Nanobody replacements against an LprI-like protein

The target was the lysozyme inhibitor LprI-like N-terminal domain-containing protein from Erythrobacteraceae.

Target sequence: MKASDGITSEMRACLHAEYNRLDRELNATYRSVMKQLRSKELRSRLVNSQRAWIWRRDYDCQLKAENSGFRGGTAADIIQDDCLVTSVRKRIEWLRKVPANPGYLTKV

Starting nanobody, numbered sequentially along the chain: QVQLVESGGGLVQAGGSLRLSCAASGFSISDLLMAWYRQAPGKEREWVAAISSDGEIIKYADSVKGRFTISRDNAKNTVYLQMNSLKPEDTAVYYCYVLRSGSYWGQGTQVTVSA

Modelled complex:
Amino acid sequence: MKASDGITSEMRACLHAEYNRLDRELNATYRSVMKQLRSKELRSRLVNSQRAWIWRRDYDCQLKAENSGFRGGTAADIIQDDCLVTSVRKRIEWLRKVPANPGYLTKV
Amino acid sequence: QVQLVESGGGLVQAGGSLRLSCAASGFSISDLLMAWYRQAPGKEREWVAAISSDGEIIKYADSVKGRFTISRDNAKNTVYLQMNSLKPEDTAVYYCYVLRSGSYWGQGTQVTVSA
Repeated sequence: MKASDGITSEMRACLHAEYNRLDRELNATYRSVMKQLRSKELRSRLVNSQRAWIWRRDYDCQLKAENSGFRGGTAADIIQDDCLVTSVRKRIEWLRKVPANPGYLTKV
Repeated sequence: QVQLVESGGGLVQAGGSLRLSCAASGFSISDLLMAWYRQAPGKEREWVAAISSDGEIIKYADSVKGRFTISRDNAKNTVYLQMNSLKPEDTAVYYCYVLRSGSYWGQGTQVTVSA
């Protein structure tokens, strides 16, 4: 039985397109939440939270691809893109809850 | 021991349905992309369906769109392939596949669709 190392280039393209769509939705959601926050302190905390999350997401997904056992290439890219897509989707869901739950930004 | 075990294959009349299962053991599928492939006698193995780690991105081969549904239950460490409106051309051994270090295949499950 012949082993296959991966999903076709079509799946990679699909994940990349979905990431681009989710990135646009993330930015729109972030701006909407920023407008809903009435406090300069809460807005500042959201800025810091978003910066920290971006750093964590990029670090975690790069590390997952590097630890995959692939030497780069399409398979490693798919693993990284799948990680990024999942992370952005979860962040959008979290951001949408912030206006009703400003305590999310005040907790350490 | 890392293992993928397919089940649910069998003989079915054209127009019928089958549900395939792929149970993973020795590792968690919860952060992994999963796929189904199939191989008909005398043909190359072909991709059938794929599902992202969170289940939100799903892609099908053109020949099965609208008839097959891939799904996952990460809590049960299992991936499914619901096959409806089966055709004789769907006759093949169906293999579960995981995209991770070492890339793993299951043993396969036979699906035979009679005219």

All structures and effects on binding were computed by a prediction model, not measured.

1. The first variant combined Ala35→Gly/Asp54→Pro, in the binder's CDR1 and CDR2. The starting design had no reliable placement on the target, so its contacts were unknown. The predicted complex was looser than with the starting design, which remained the current lead. Glycine frees a backbone and proline restricts it, but their effects could not be separated.

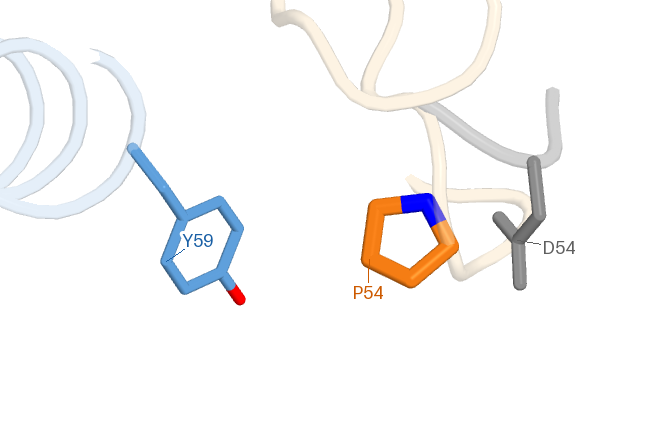
Asp54→Pro near target Tyr59, with the old binder laid onto the new pose, the old side chain gray, the new one orange and the target blue. These views use one predicted model apiece and draw its polar contacts as dashes; only those that persist from model to model count as bonds in the text.

2. Ser101→Thr added a methyl group in CDR3 while keeping the hydroxyl. The model said this weakened the interface, and serine stayed. With neither design settled on the target, contacts offered no explanation.

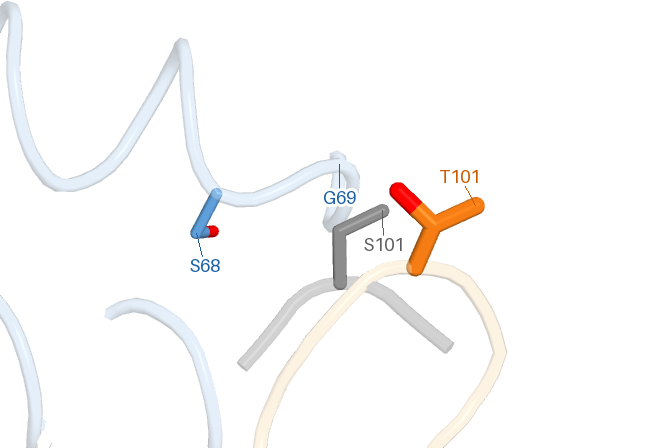
Ser101→Thr beside target Ser68 and Gly69.

3. Ser52→His/Lys59→Ile introduced a ring into CDR2 and exchanged a positive charge for a hydrophobic branch. The prediction marked this as probably a worse binder, and it was dropped. Its placement was uncertain, and either replacement could have been responsible.

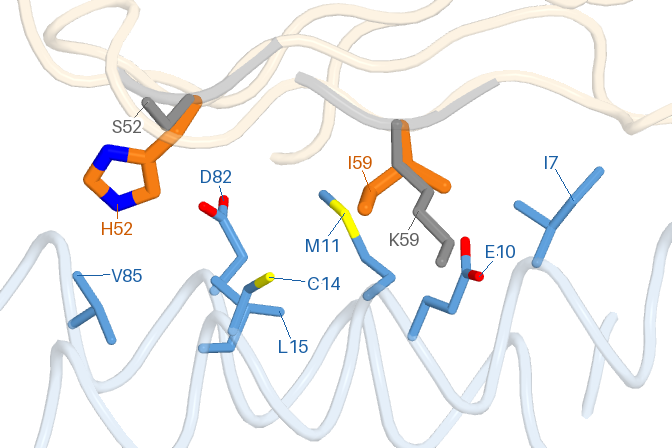
Ser52→His/Lys59→Ile near target Glu10, Met11, Cys14 and Asp82, with the old binder laid onto the new pose.

4. Ser52→Arg put a long, positive side chain in place of the same small CDR2 serine. It tended to worsen predicted binding, so the current lead stood. Bulk or charge may have been unwelcome, though no dependable pose showed which.

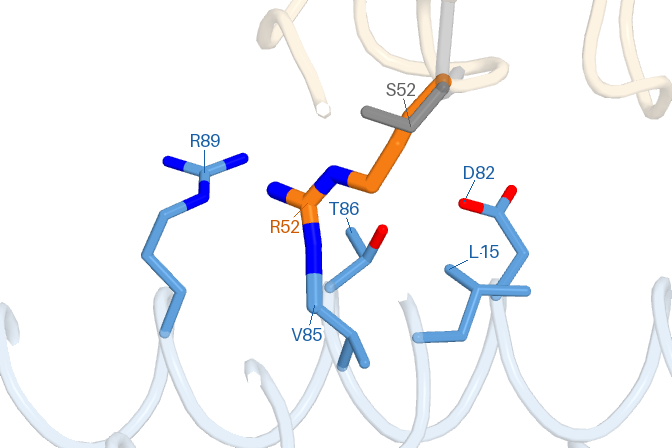
Ser52→Arg with target Leu15, Asp82, Thr86 and Arg89.

5. Leu99→Ala trimmed a hydrophobic CDR3 side chain to a methyl group. The modelled complex was likely looser than with the current lead, and leucine stayed. Lost nonpolar surface was a plausible cause, but contacts could not be assigned.

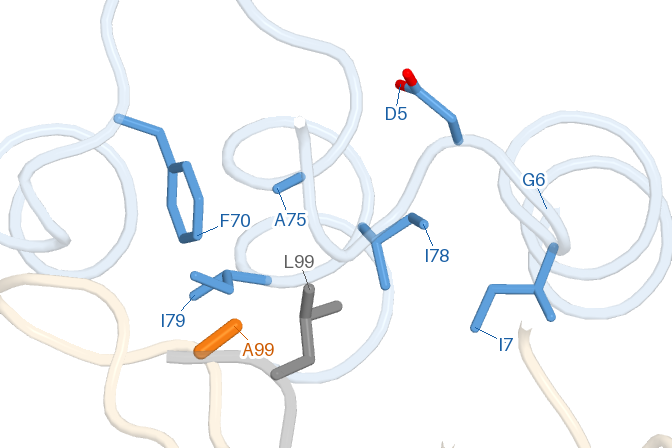
Leu99→Ala with target Ile7, Phe70, Ala75 and Ile78.

6. Leu33→Ile moved the branch point of a CDR1 side chain whose contacts were unknown. The model said this strengthened the interface, and the variant became the current lead. The binder now had a well-defined placement, with its Ile33 against target Asp82. Since the two residues are hydrophobic isomers, shape probably made the difference: branching next to the backbone may have fitted this target helix better.

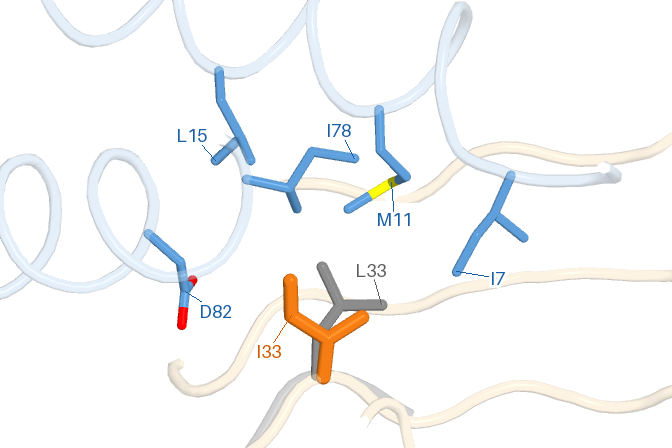
Leu33→Ile with target Ile7, Met11, Ile78 and Asp82.

7. Asp31→Gly/Ile33→Leu removed a CDR1 charge and restored the original leucine. Binder Asp31 had made a salt bridge and a backbone hydrogen bond to target Lys64, while Ile33 had rested on target Asp82. The variant was predicted to be a far worse binder and was discarded. The defined pose disappeared. Leucine had already fared worse than isoleucine, so any added cost of losing the salt bridge was unclear.

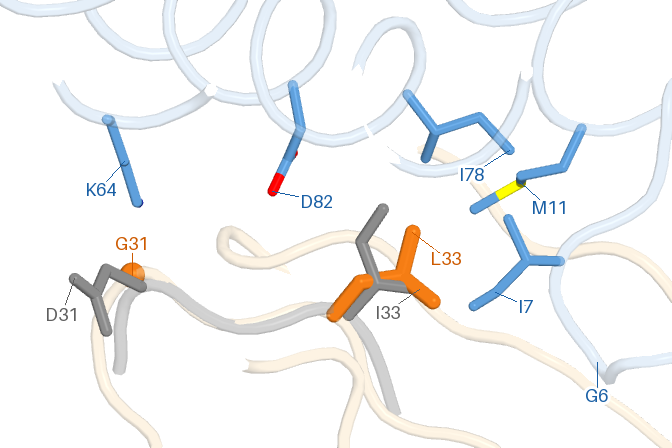
Asp31→Gly/Ile33→Leu with target Met11, Lys64, Ile78 and Asp82.

8. Asp54→Thr/Glu56→Tyr neutralized two CDR2 acids: the aspartate had formed a salt bridge with target Arg89, and the glutamate had lain against that arginine. Together they greatly worsened predicted binding and were not kept. No stable placement remained, perhaps because this loop no longer complemented the arginine's positive charge.

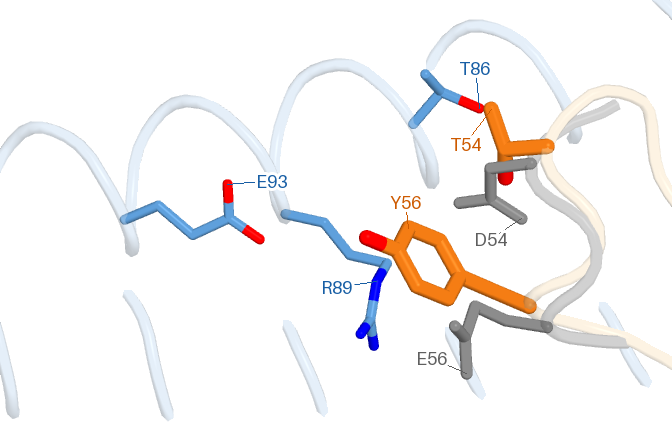
Asp54→Thr/Glu56→Tyr with target Thr86, Arg89 and Glu93.

9. Asp31→Tyr put an aromatic ring in place of the CDR1 acid paired with target Lys64. The complex was predicted to be far looser than with the current lead, and aspartate stayed. The model could no longer place the binder reliably. Tyrosine is neutral and bulky, so a lost salt bridge, crowding or both could have explained this.

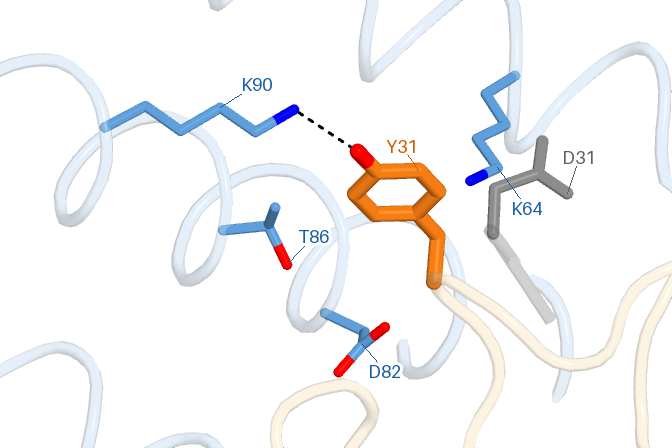
Asp31→Tyr with target Lys64, Asp82, Thr86 and Lys90.

10. Asp54→Asn turned the binder's salt-bridge partner for target Arg89 into a neutral amide. The model said this weakened the interface severely, and the current lead was retained. The pose became uncertain. Because asparagine nearly matches aspartate in size and shape, the comparison suggested that the negative charge mattered.

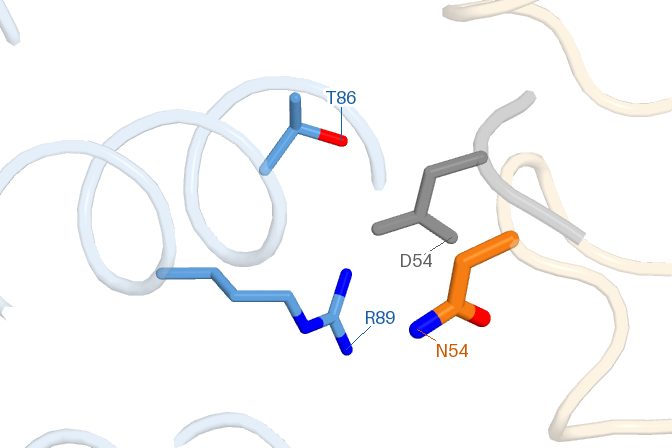
Asp54→Asn beside target Thr86 and Arg89.

11. Asp54→Glu kept the charge that had paired with target Arg89 but lengthened the side chain by a methylene. The computed verdict was probably a worse binder, though the loss was smaller than with asparagine, and aspartate stayed. Again no clear pose emerged. Charge alone seemed insufficient, and the acid probably also needed aspartate's shorter reach.

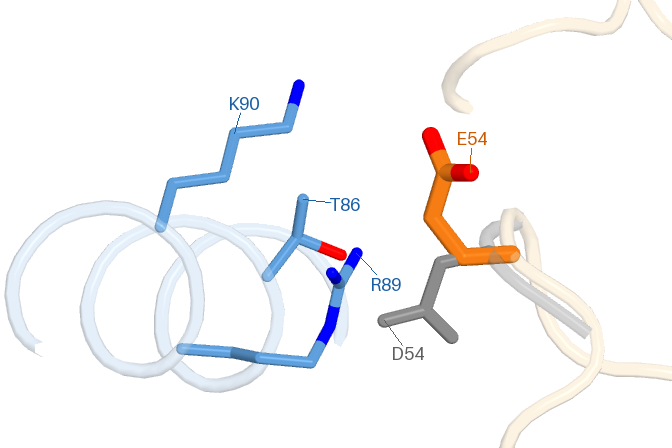
Asp54→Glu with target Thr86, Arg89 and Lys90.

12. Ser52→Tyr enlarged a CDR2 residue that had only grazed target Met11 and Asp82. It sharply worsened expected binding and was dropped. The binder lost its defined placement. Together with the earlier arginine, and less directly the histidine, this suggested limited room: a residue with little contact does not necessarily have space to grow.

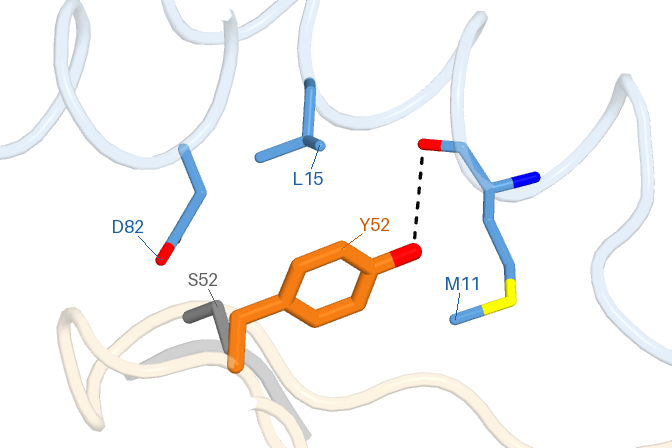
Ser52→Tyr with target Met11, Leu15 and Asp82.

13. Leu99→Pro/Arg100→Asn changed neighbours in CDR3. The leucine had nestled against target Ile7 and Phe70, while the arginine had brushed target Ser68 and Phe70. The modelled complex was much looser than with the current lead, and both were rejected. New contacts could not be assigned. Proline may have cost hydrophobic contact or bent the loop, but its share was not isolated.

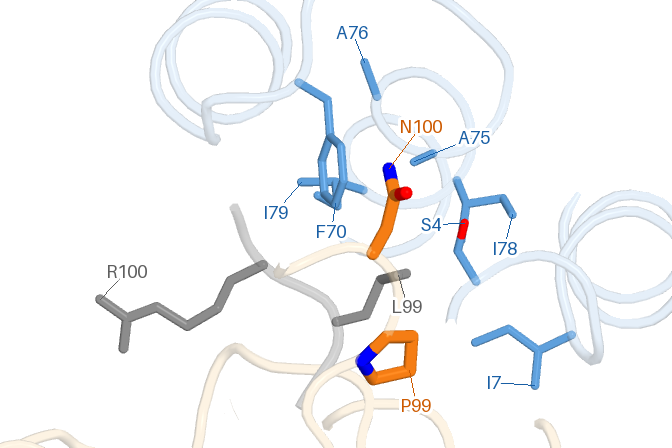
Leu99→Pro/Arg100→Asn near target Ile7, Phe70 and Ile78, with the variant laid onto the earlier design's pose.

14. Ile57→Val shortened a CDR2 side chain that had lain across target Met11, Cys14, Leu15 and Glu18. The model said this strengthened the interface, making the variant the current lead. Valine kept those contacts except Met11. Elsewhere, binder Ala35 gained contact with target Ile7 and binder Trp47 lost it. The smaller side chain may have let the binder settle differently against the helix.

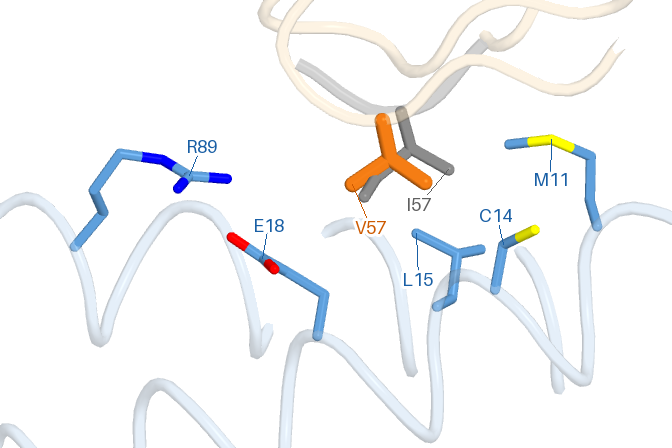
Ile57→Val with target Met11, Cys14, Leu15 and Glu18.

15. Ser53→Lys replaced a CDR2 serine that had made both side-chain and backbone hydrogen bonds to target Asp82. The prediction indicated a far worse binder, and serine stayed. No trustworthy pose survived. Although lysine can pair with an acid, its long chain probably could not reproduce the hydroxyl's close geometry.

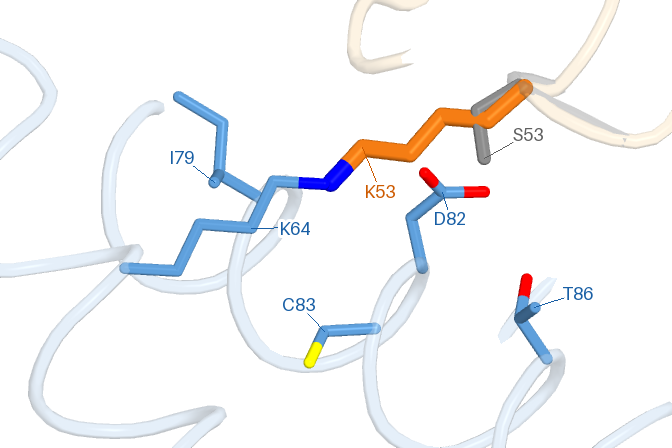
Ser53→Lys near target Lys64, Asp82 and Thr86, with the variant laid onto the earlier design's pose.

16. Glu56→Gly/Ser103→Asp removed a CDR2 side chain that had leaned on target Arg89 and added a charge at a CDR3 position without persistent target contact. The pair tended to improve predicted binding and was carried forward. Binder Gly56 only skimmed target Glu18 and Arg89, and binder Asp103 found no steady partner. Glycine may have relaxed the loop, but the contacts did not explain the gain, and neither replacement was tested alone.

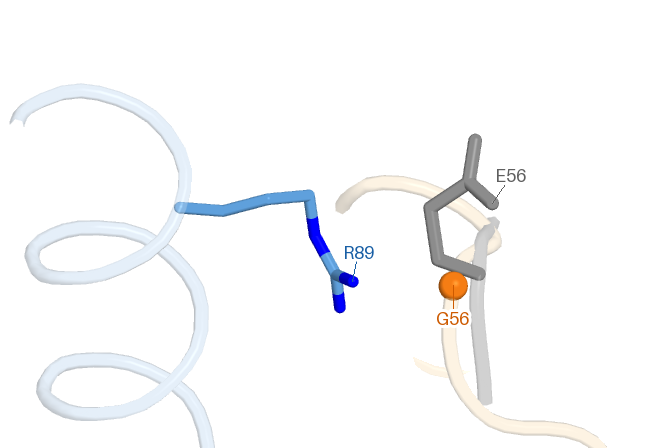
Glu56→Gly beside target Arg89.

The best design overall carried Leu33→Ile/Glu56→Gly/Ile57→Val/Ser103→Asp. It had a well-defined modelled interface and was predicted to bind far better than the starting design.

Final sequence: QVQLVESGGGLVQAGGSLRLSCAASGFSISDLIMAWYRQAPGKEREWVAAISSDGGVIKYADSVKGRFTISRDNAKNTVYLQMNSLKPEDTAVYYCYVLRSGDYWGQGTQVTVSA

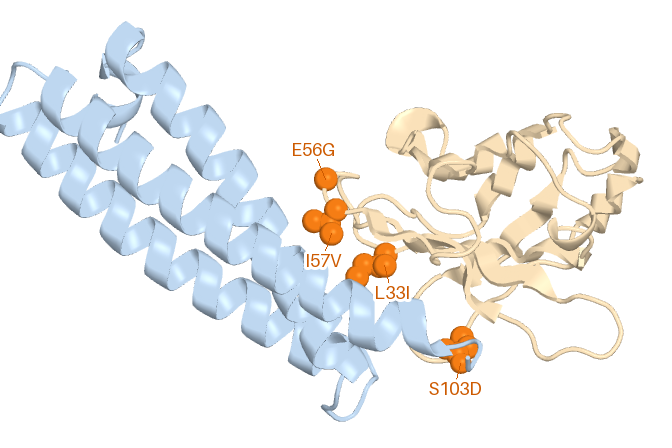
The whole final complex, with the target pale blue, the binder pale orange and side chains that differ from the start as orange spheres.

The predictions favored a binder that covered the target's largely helical face with closely fitted hydrophobic side chains. Binder Ala35, Tyr37, Tyr97 and Leu99 gathered around target Ile7, with the leucine also reaching target Phe70. Binder Ala50 met target Met11, as did Val57 in the final complex, where it also covered target Cys14, Leu15 and Glu18. Small differences in shape counted: isoleucine was preferred to leucine at binder position 33, and valine to isoleucine at 57.

Around this patch, the predictions favored short polar side chains on the binder: Asp31 for target Lys64, Asp54 for target Arg89, and Ser53 for hydrogen bonds to target Asp82 and Thr86. Binder Lys59 added a salt bridge to target Glu10, and binder Ser101 a hydrogen bond to the backbone of target Gly69. The binder changes they disfavored included enlarging the serines at 52, 53 or 101, trimming Leu99, exchanging Asp31 for a bulky neutral residue, and neutralizing or lengthening Asp54.